# Swapping Side Chains on a Minibinder for a Polyketide Cyclase

One arginine gives this site its character. It rises from a target helix lined mostly with alanine, isoleucine and leucine, so a binder lying here must satisfy a positive charge within a largely greasy surface. The target is a polyketide cyclase from *Gordonia*, and the binder is a small protein of helices and strands.

Target sequence: MPEASASVVIKLPADTVWEYCLVPEHVAALTPGVVGIASVSEGPTRVGTTWKGQMRALGRTVEWVGEFTRVDPAQGTEFTSTESPFGFTISATFDDARDGVRLTYRVHNDGVGGGAIGRIADALAIRAFQRSLAASARRLPRLVDEWAARR

Starting binder sequence: DDDDDEYIELPKDEVPDFLQAIVDKYLTPEEQENLFVFPDIKQKGKTQFVTLEFYLLNDEDNEVLVLEIEFEDDDDEGKVHLYIKRVYFRKR

In silico complex, binder last:
Amino acid sequence: MPEASASVVIKLPADTVWEYCLVPEHVAALTPGVVGIASVSEGPTRVGTTWKGQMRALGRTVEWVGEFTRVDPAQGTEFTSTESPFGFTISATFDDARDGVRLTYRVHNDGVGGGAIGRIADALAIRAFQRSLAASARRLPRLVDEWAARR
Amino acid sequence: DDDDDEYIELPKDEVPDFLQAIVDKYLTPEEQENLFVFPDIKQKGKTQFVTLEFYLLNDEDNEVLVLEIEFEDDDDEGKVHLYIKRVYFRKR
């Protein structure tokens, strides 16, 4: 079961939204605290495509590497960390909506450890992440619309 | 200066709501939409020392809210004892 999720309807064709969401720079702009995301693979996004990213926090630098484990054009993706201080998996699904596409992100993070108390700490952290994810989802339609109008 | 009623016994599944209520005293809902939370746990004997760092990620803030908590797992029916040691802001 996903530990955090957010959904939004975007009034554009699924292919257009798909194109937007697979640009690392666009994802970085939506992800709280991320300095940048870059593909270290060449060519179109496919299973095995690898992205790397950095989060900047004063006193901490967090780098991660992950790869796409599922890429179903205009239907969904799954991205799994391969090098990260905390393991994570992110899925995106694109479902038909009357006025466009419903985009849903689900995020699962590995826990900090430490048994039951570690799970309590993880629960508070994921609640905070849930709020950030929901806020990013709310901004997404405007960003996609603006990008689509300019391209 | 001490443990003068900060000590709490709670069912484990109620602790996240309890800690969230503490966070709510220090952070606005708007600030909570741009957080990164970094938990750390250290164990010494039967006590777990948990530090939760809440990084405010907007461009203007360099602040981190820090909760330092001591837990003892007195697991008779799924409860813990906790003590809020400190709550403070520091610069990022």

The arginine is the target's R127. Around it on the same helix lie I117, I120, A121, L124, A125 and A128, with more arginines nearby, including R131 and R138. A second patch, formed by strands and loops, offers P32, G33, M55, A57, L58 and F86. In the starting design, binder helix 1 runs along the target helix, where binder D17 forms a salt bridge with R127, while the binder's strands and loops reach both patches.

All structures and outcomes here are computed: each effect comes from a structure prediction model's score for the interface, and no experiment has confirmed any of them. Each candidate is compared with the parent, the best design so far.

## Q20D

On binder helix 1, this candidate replaces a neutral amide with an acid. The swap is predicted to diminish binding greatly, so the parent stays. Q20 packs against target L124; D20 instead forms salt bridges with R127 and R131. The binder also shifts, and P16 loses I120 and A123 while L35 loses A128. The new salt bridges probably do not repay the lost greasy packing.

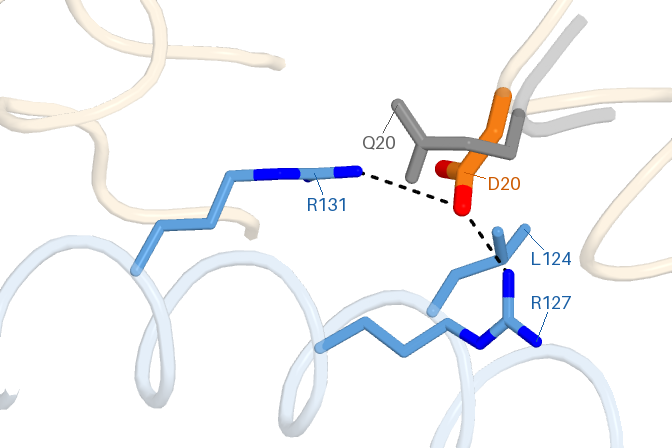
Q20D in close-up, with the old side chain gray, the new one orange, and target residues L124, R127 and R131 blue. Throughout, dashed lines are the polar contacts of just the one model drawn; the discussion ignores those that don't recur across predictions.

## V37A

V37 sits on binder strand 2, facing target A125. Trimming it to alanine is predicted to leave binding about unchanged, and the parent is kept. A37 still packs on A125. Around it, binder F36 gains F129 and F38 gains A57 and L58, while R92 loses L58. Alanine is smaller but still nonpolar, which may be enough beside another alanine.

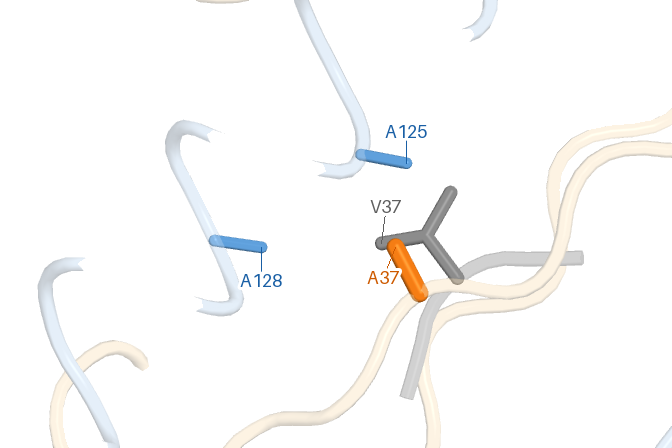
V37A in close-up, with target residues A125 and A128.

## V15E

V15, on binder helix 1, packs on target I120. Here it becomes glutamate, and the swap is predicted to diminish binding greatly; the parent stands. The model no longer settles on a reliable placement for the binder, so the new contacts cannot be read. A likely reason is that a charged side chain suits a greasy isoleucine poorly.

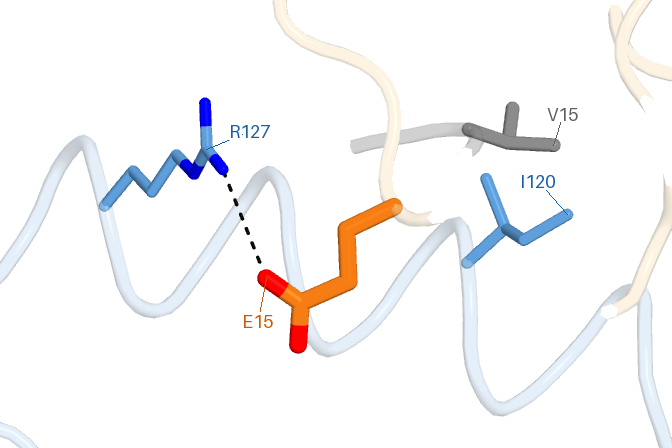
V15E in close-up, with target residues I120 and R127.

## R92Q

R92 lies in a binder loop at the end of the chain and packs on target L58. Exchanging its charge for a neutral amide is predicted to boost binding, and this candidate becomes the parent. The side chain of Q92 hydrogen-bonds to the target backbone at A57 and L58 and also packs on A57. Elsewhere, binder L52 gains L124. The new hydrogen bonds plausibly account for some of the gain.

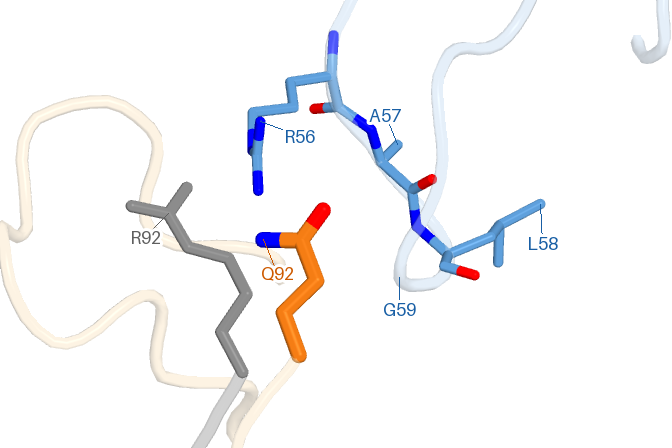
R92Q in close-up, with target residues R56, A57, L58 and G59.

## F71L

F71, on binder strand 4, packs on target I117. The swap removes its aromatic ring but keeps it greasy. It is predicted to diminish binding, and the parent with Q92 stays. L71 still packs on I117, and V50 joins it there. Meanwhile Q20 loses a hydrogen bond to R131, I41 loses V112 and L52 loses A121. Those distant losses may matter, but the contact at position 71 itself does not explain the result.

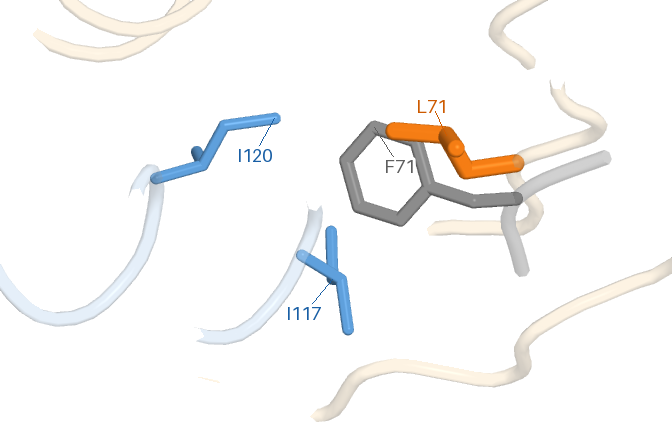
F71L in close-up, with target residues I117 and I120.

## Q32Y

Q32 sits on binder helix 2, only brushing target A128, R131 and S132. Tyrosine brings a larger, aromatic side chain. Binding is predicted to diminish, so the parent is unchanged. Y32 does pack on A128 and R131, yet Q20 loses its hydrogen bond to R131 and L52 loses A121. More contact at one position may simply not offset what its neighbors give up.

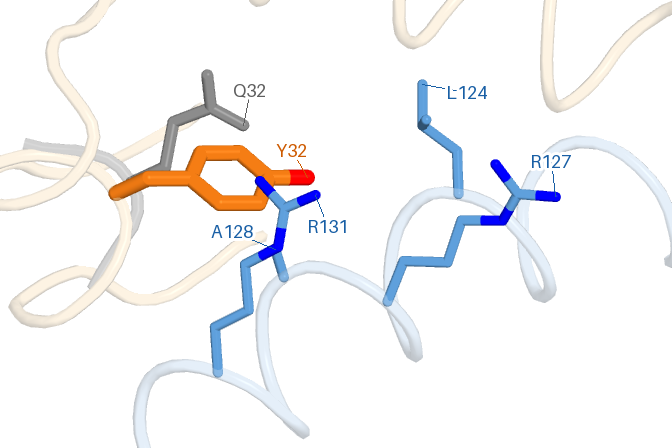
Q32Y in close-up, with target residues L124, R127, A128 and R131.

## E33H

E33, on binder helix 2, packs on target A135, forms a salt bridge with R138 and hydrogen-bonds to S132 through its own backbone. Replacing it with histidine is predicted to diminish binding; the parent remains. H33 keeps only the packing on A135. V50 gains I117 and F71 gains I120, but P39 and I41 lose V112 and L52 loses A121. The missing negative charge opposite R138 is a plausible cause.

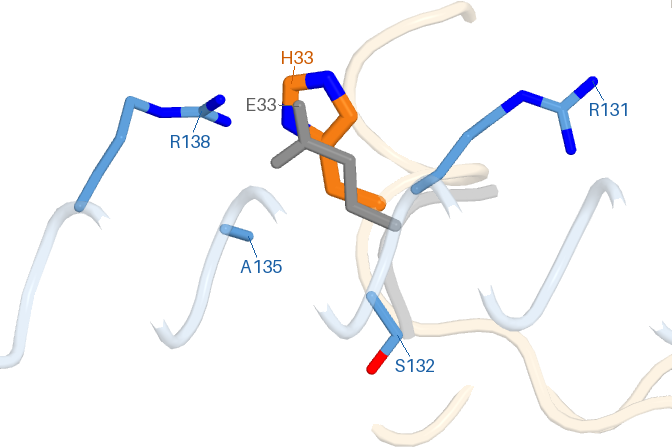
E33H in close-up, with target residues R131, S132, A135 and R138.

## F54T

F54, on binder strand 3, packs on target L124. Threonine is smaller and more polar, and the swap is predicted to diminish binding, leaving the parent in place. T54 makes no lasting contact with the target. Q92 picks up R56, while L52 loses A121. The loss of a large greasy side chain beside a leucine fits the outcome.

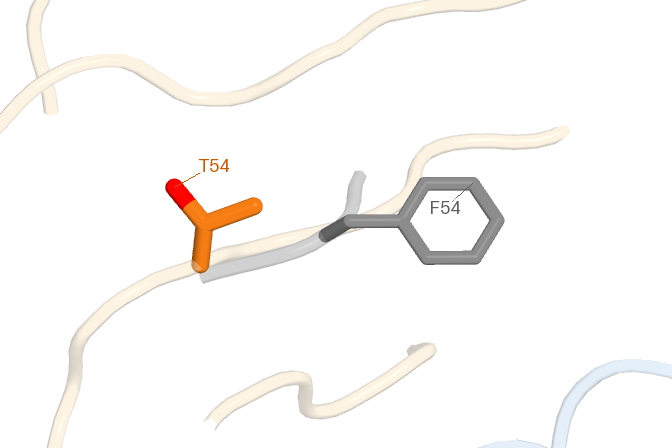
F54T in close-up, with the old binder laid onto the new pose and no target residue near enough to be drawn.

## F38G

F38, on binder strand 2, packs on target A57, L58 and F86. Glycine takes away the whole side chain. The swap is predicted to boost binding, and the candidate, carrying both Q92 and G38, becomes the parent. G38 just grazes L58. Binder E33 gains packing on R131 and F36 gains L58, but K12 now sits near the like-charged R119, and contacts from Q20 to R131, I41 to V112 and L52 to A121 disappear. This tally does not clearly explain the gain.

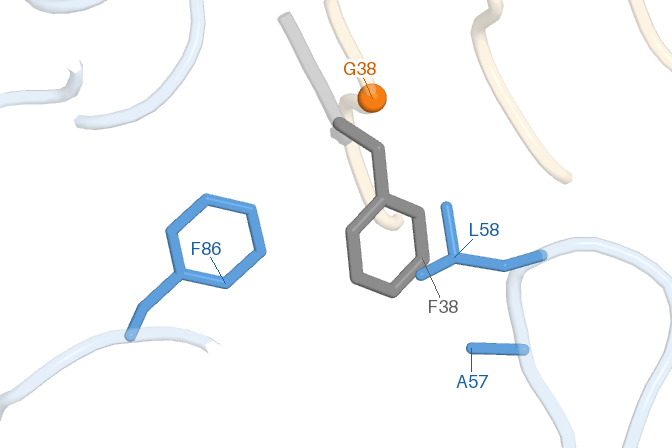
F38G in close-up, with target residues A57, L58 and F86.

## F36Q

F36, on binder strand 2, now packs on target M55, A57, L58 and F86. Glutamine trades the aromatic ring for a polar amide. Binding is predicted to hold about level, so the parent is retained. The side chain of Q36 hydrogen-bonds to the target backbone at R56 and L58. V37 gains L124 and Y55 gains G59, while E33 loses R131, L57 loses G33 and Q92 loses its hydrogen bond to G59. The new hydrogen bonds may compensate for the lost greasy packing.

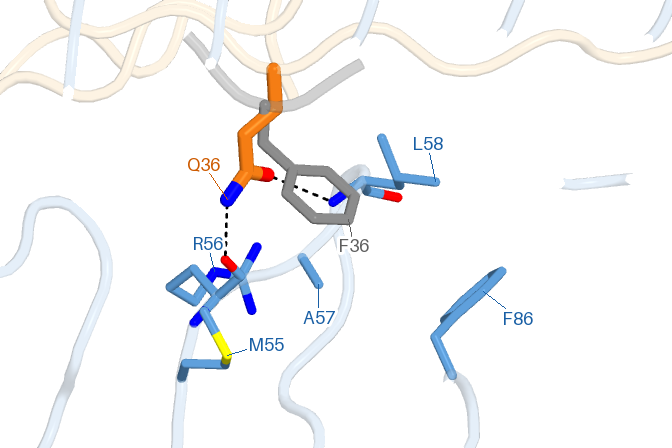
F36Q in close-up, with target residues M55, R56, A57, L58 and F86.

## E33K

This candidate returns to binder helix 2 and reverses the charge at position 33. The swap is predicted to diminish binding greatly; the parent stays. E33 packs on target R131 and A135, pairs with R138 and hydrogen-bonds to S132 through its backbone. K33 retains only A135 and places its positive charge close to that of R138. Repulsion in place of attraction is the likely problem.

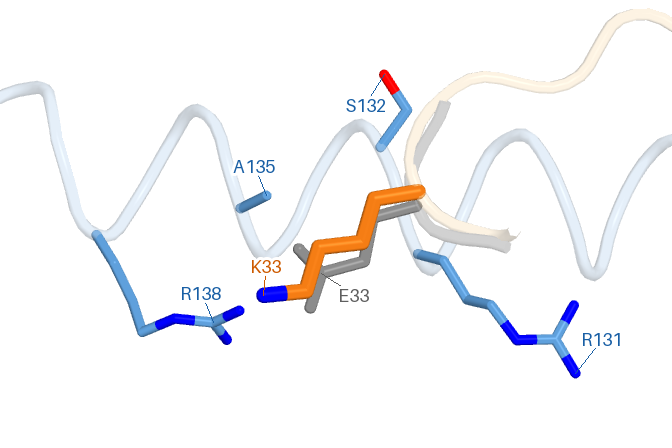
E33K in close-up, with target residues R131, S132, A135 and R138.

## F71Y

On binder strand 4, F71 now packs on target A116, I117 and I120. Tyrosine keeps the ring and adds a hydroxyl. The swap is predicted to diminish binding, and the parent holds. Y71 touches the same three residues, and L52 even gains A121, so the contacts do not explain the loss. The added polar group may sit poorly on this greasy surface.

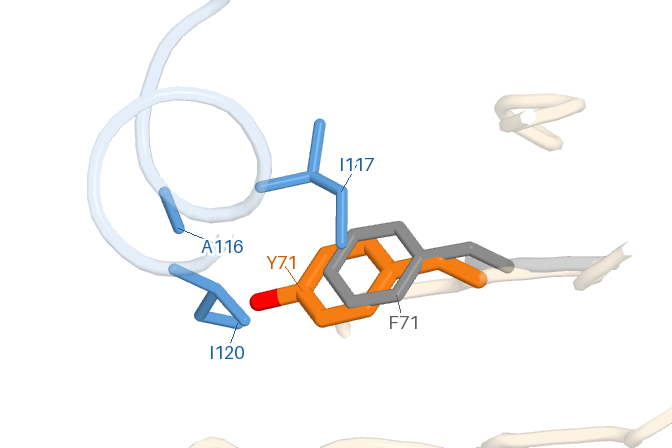
F71Y in close-up, with target residues A116, I117 and I120.

## F71L, on the newer parent

The leucine swap on strand 4 is tried again, now alongside G38. It is predicted to diminish binding greatly, and the parent is kept. L71 packs on target I117 but no longer on A116 or I120, and V50 loses I117 as well. K12's close approach to R119 also goes. Leucine is greasy but lacks the ring, and here it covers less of the surface.

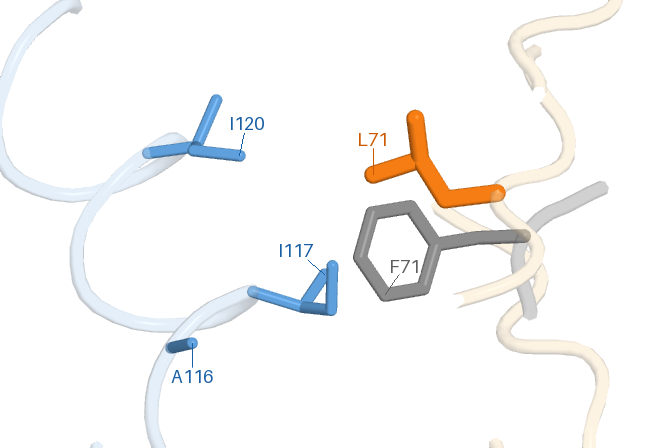
F71L in close-up on the newer parent, with target residues A116, I117 and I120.

## L19F

L19, on binder helix 1, packs on target L124. Phenylalanine is bulkier and aromatic. Binding is predicted to diminish, and the parent does not change. F19 packs on both I120 and L124, but P16 loses I120 and Q32 loses R131. The larger ring may be crowding its neighbors.

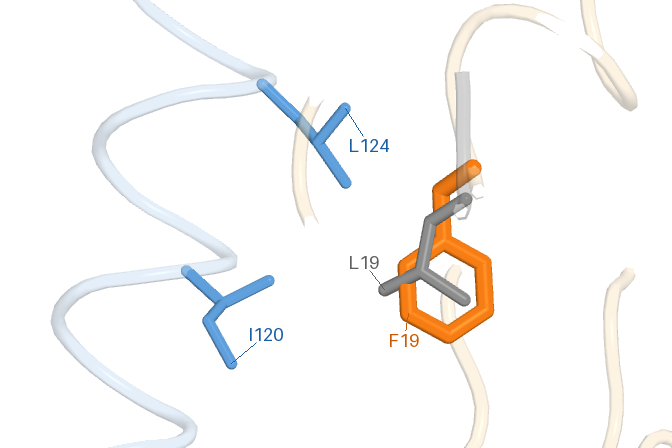
L19F in close-up, with target residues I120 and L124.

## F36P

Position 36 on binder strand 2 now receives proline. The swap is predicted to diminish binding greatly, so the parent stays. P36 keeps target M55 but loses A57, L58 and F86. V37 trades A125 for A57, and L35 loses A128. Proline is smaller than phenylalanine and, unlike glutamine, has no polar side chain to offer hydrogen bonds in exchange.

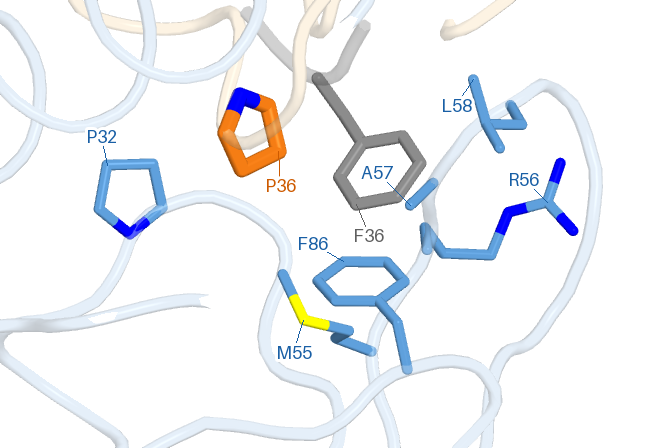
F36P in close-up, with target residues P32, M55, R56, A57, L58 and F86.

## L57G

L57, in a binder loop, packs on target P32 and G33. Glycine removes its side chain, and the swap is predicted to diminish binding greatly; the parent remains. G57 has no lasting contact with the target, and the binder shifts. E33 loses R131 and its backbone hydrogen bond to S132, while F36 loses L58. Leucine's greasy contact probably helps hold this edge in place.

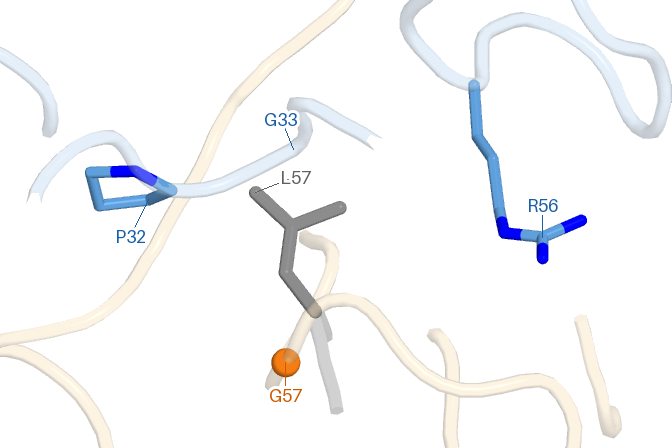
L57G in close-up, with target residues P32, G33 and R56.

## D17Q

D17, on binder helix 1, forms the salt bridge with target R127. Glutamine is polar but neutral. The swap is predicted to diminish binding greatly, and the parent stands. Q17 hardly reaches R127, and K12's approach to R119 is lost too. An uncharged amide cannot replace the salt bridge, which likely explains the drop.

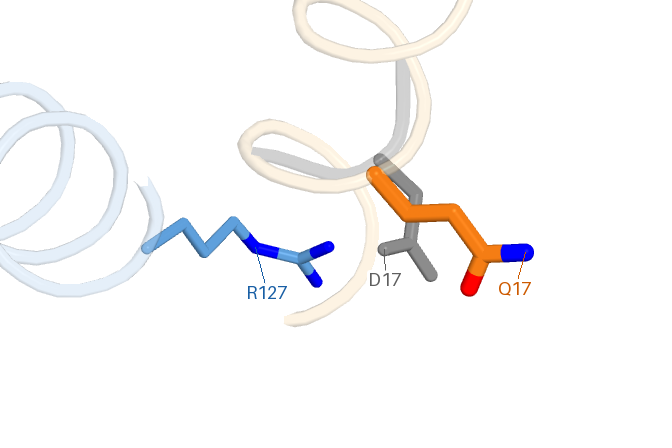
D17Q in close-up, with target residue R127.

## The final design

The best design is the parent carrying R92Q and F38G, and it is predicted to bind better than the starting design.

Final binder sequence: DDDDDEYIELPKDEVPDFLQAIVDKYLTPEEQENLFVGPDIKQKGKTQFVTLEFYLLNDEDNEVLVLEIEFEDDDDEGKVHLYIKRVYFRKQ

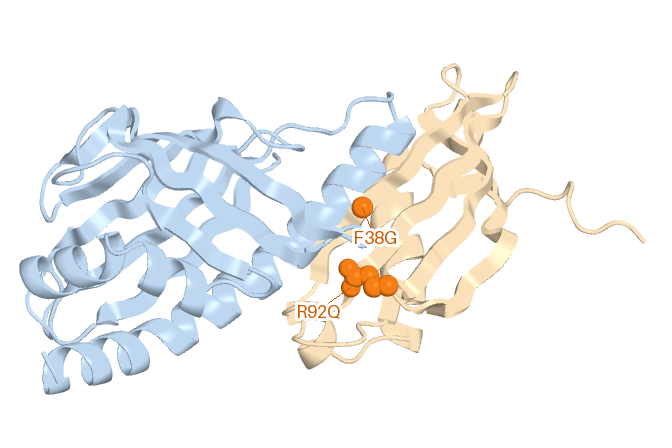
The whole final complex, with the target pale blue, the binder pale orange, and the side chains that differ from the start shown as orange spheres.

## What this target wants from a binder

The predictions favor negative charge where the target's arginines are already paired: aspartate at binder position 17 for R127, and glutamate at 33 for R138, where histidine and lysine both fare worse. More acid is not automatically better, since Q20D forms two salt bridges and still falls far behind.

Along the target helix, they favor greasy side chains of the right size. Valine at 15 is preferred to glutamate, leucine at 19 to phenylalanine, and phenylalanine at 71 to either leucine or tyrosine. Position 37 tolerates valine or alanine. At 32, glutamine is preferred to tyrosine, despite tyrosine's added contact. Phenylalanine at 54 is preferred to threonine, though this was tested only before F38G.

At the strand and loop patch, leucine at 57 matters for reaching P32 and G33. Position 36 accepts phenylalanine or glutamine but not proline. Glutamine at 92 is favored over arginine, and glycine at 38 over phenylalanine, though the contacts leave that last preference largely unexplained.

What to avoid, on these predictions, is acid against I120 or L124, positive charge facing R138, and the loss of leucine at 57. Added contact alone is a poor guide: several swaps gain it locally and still lose ground.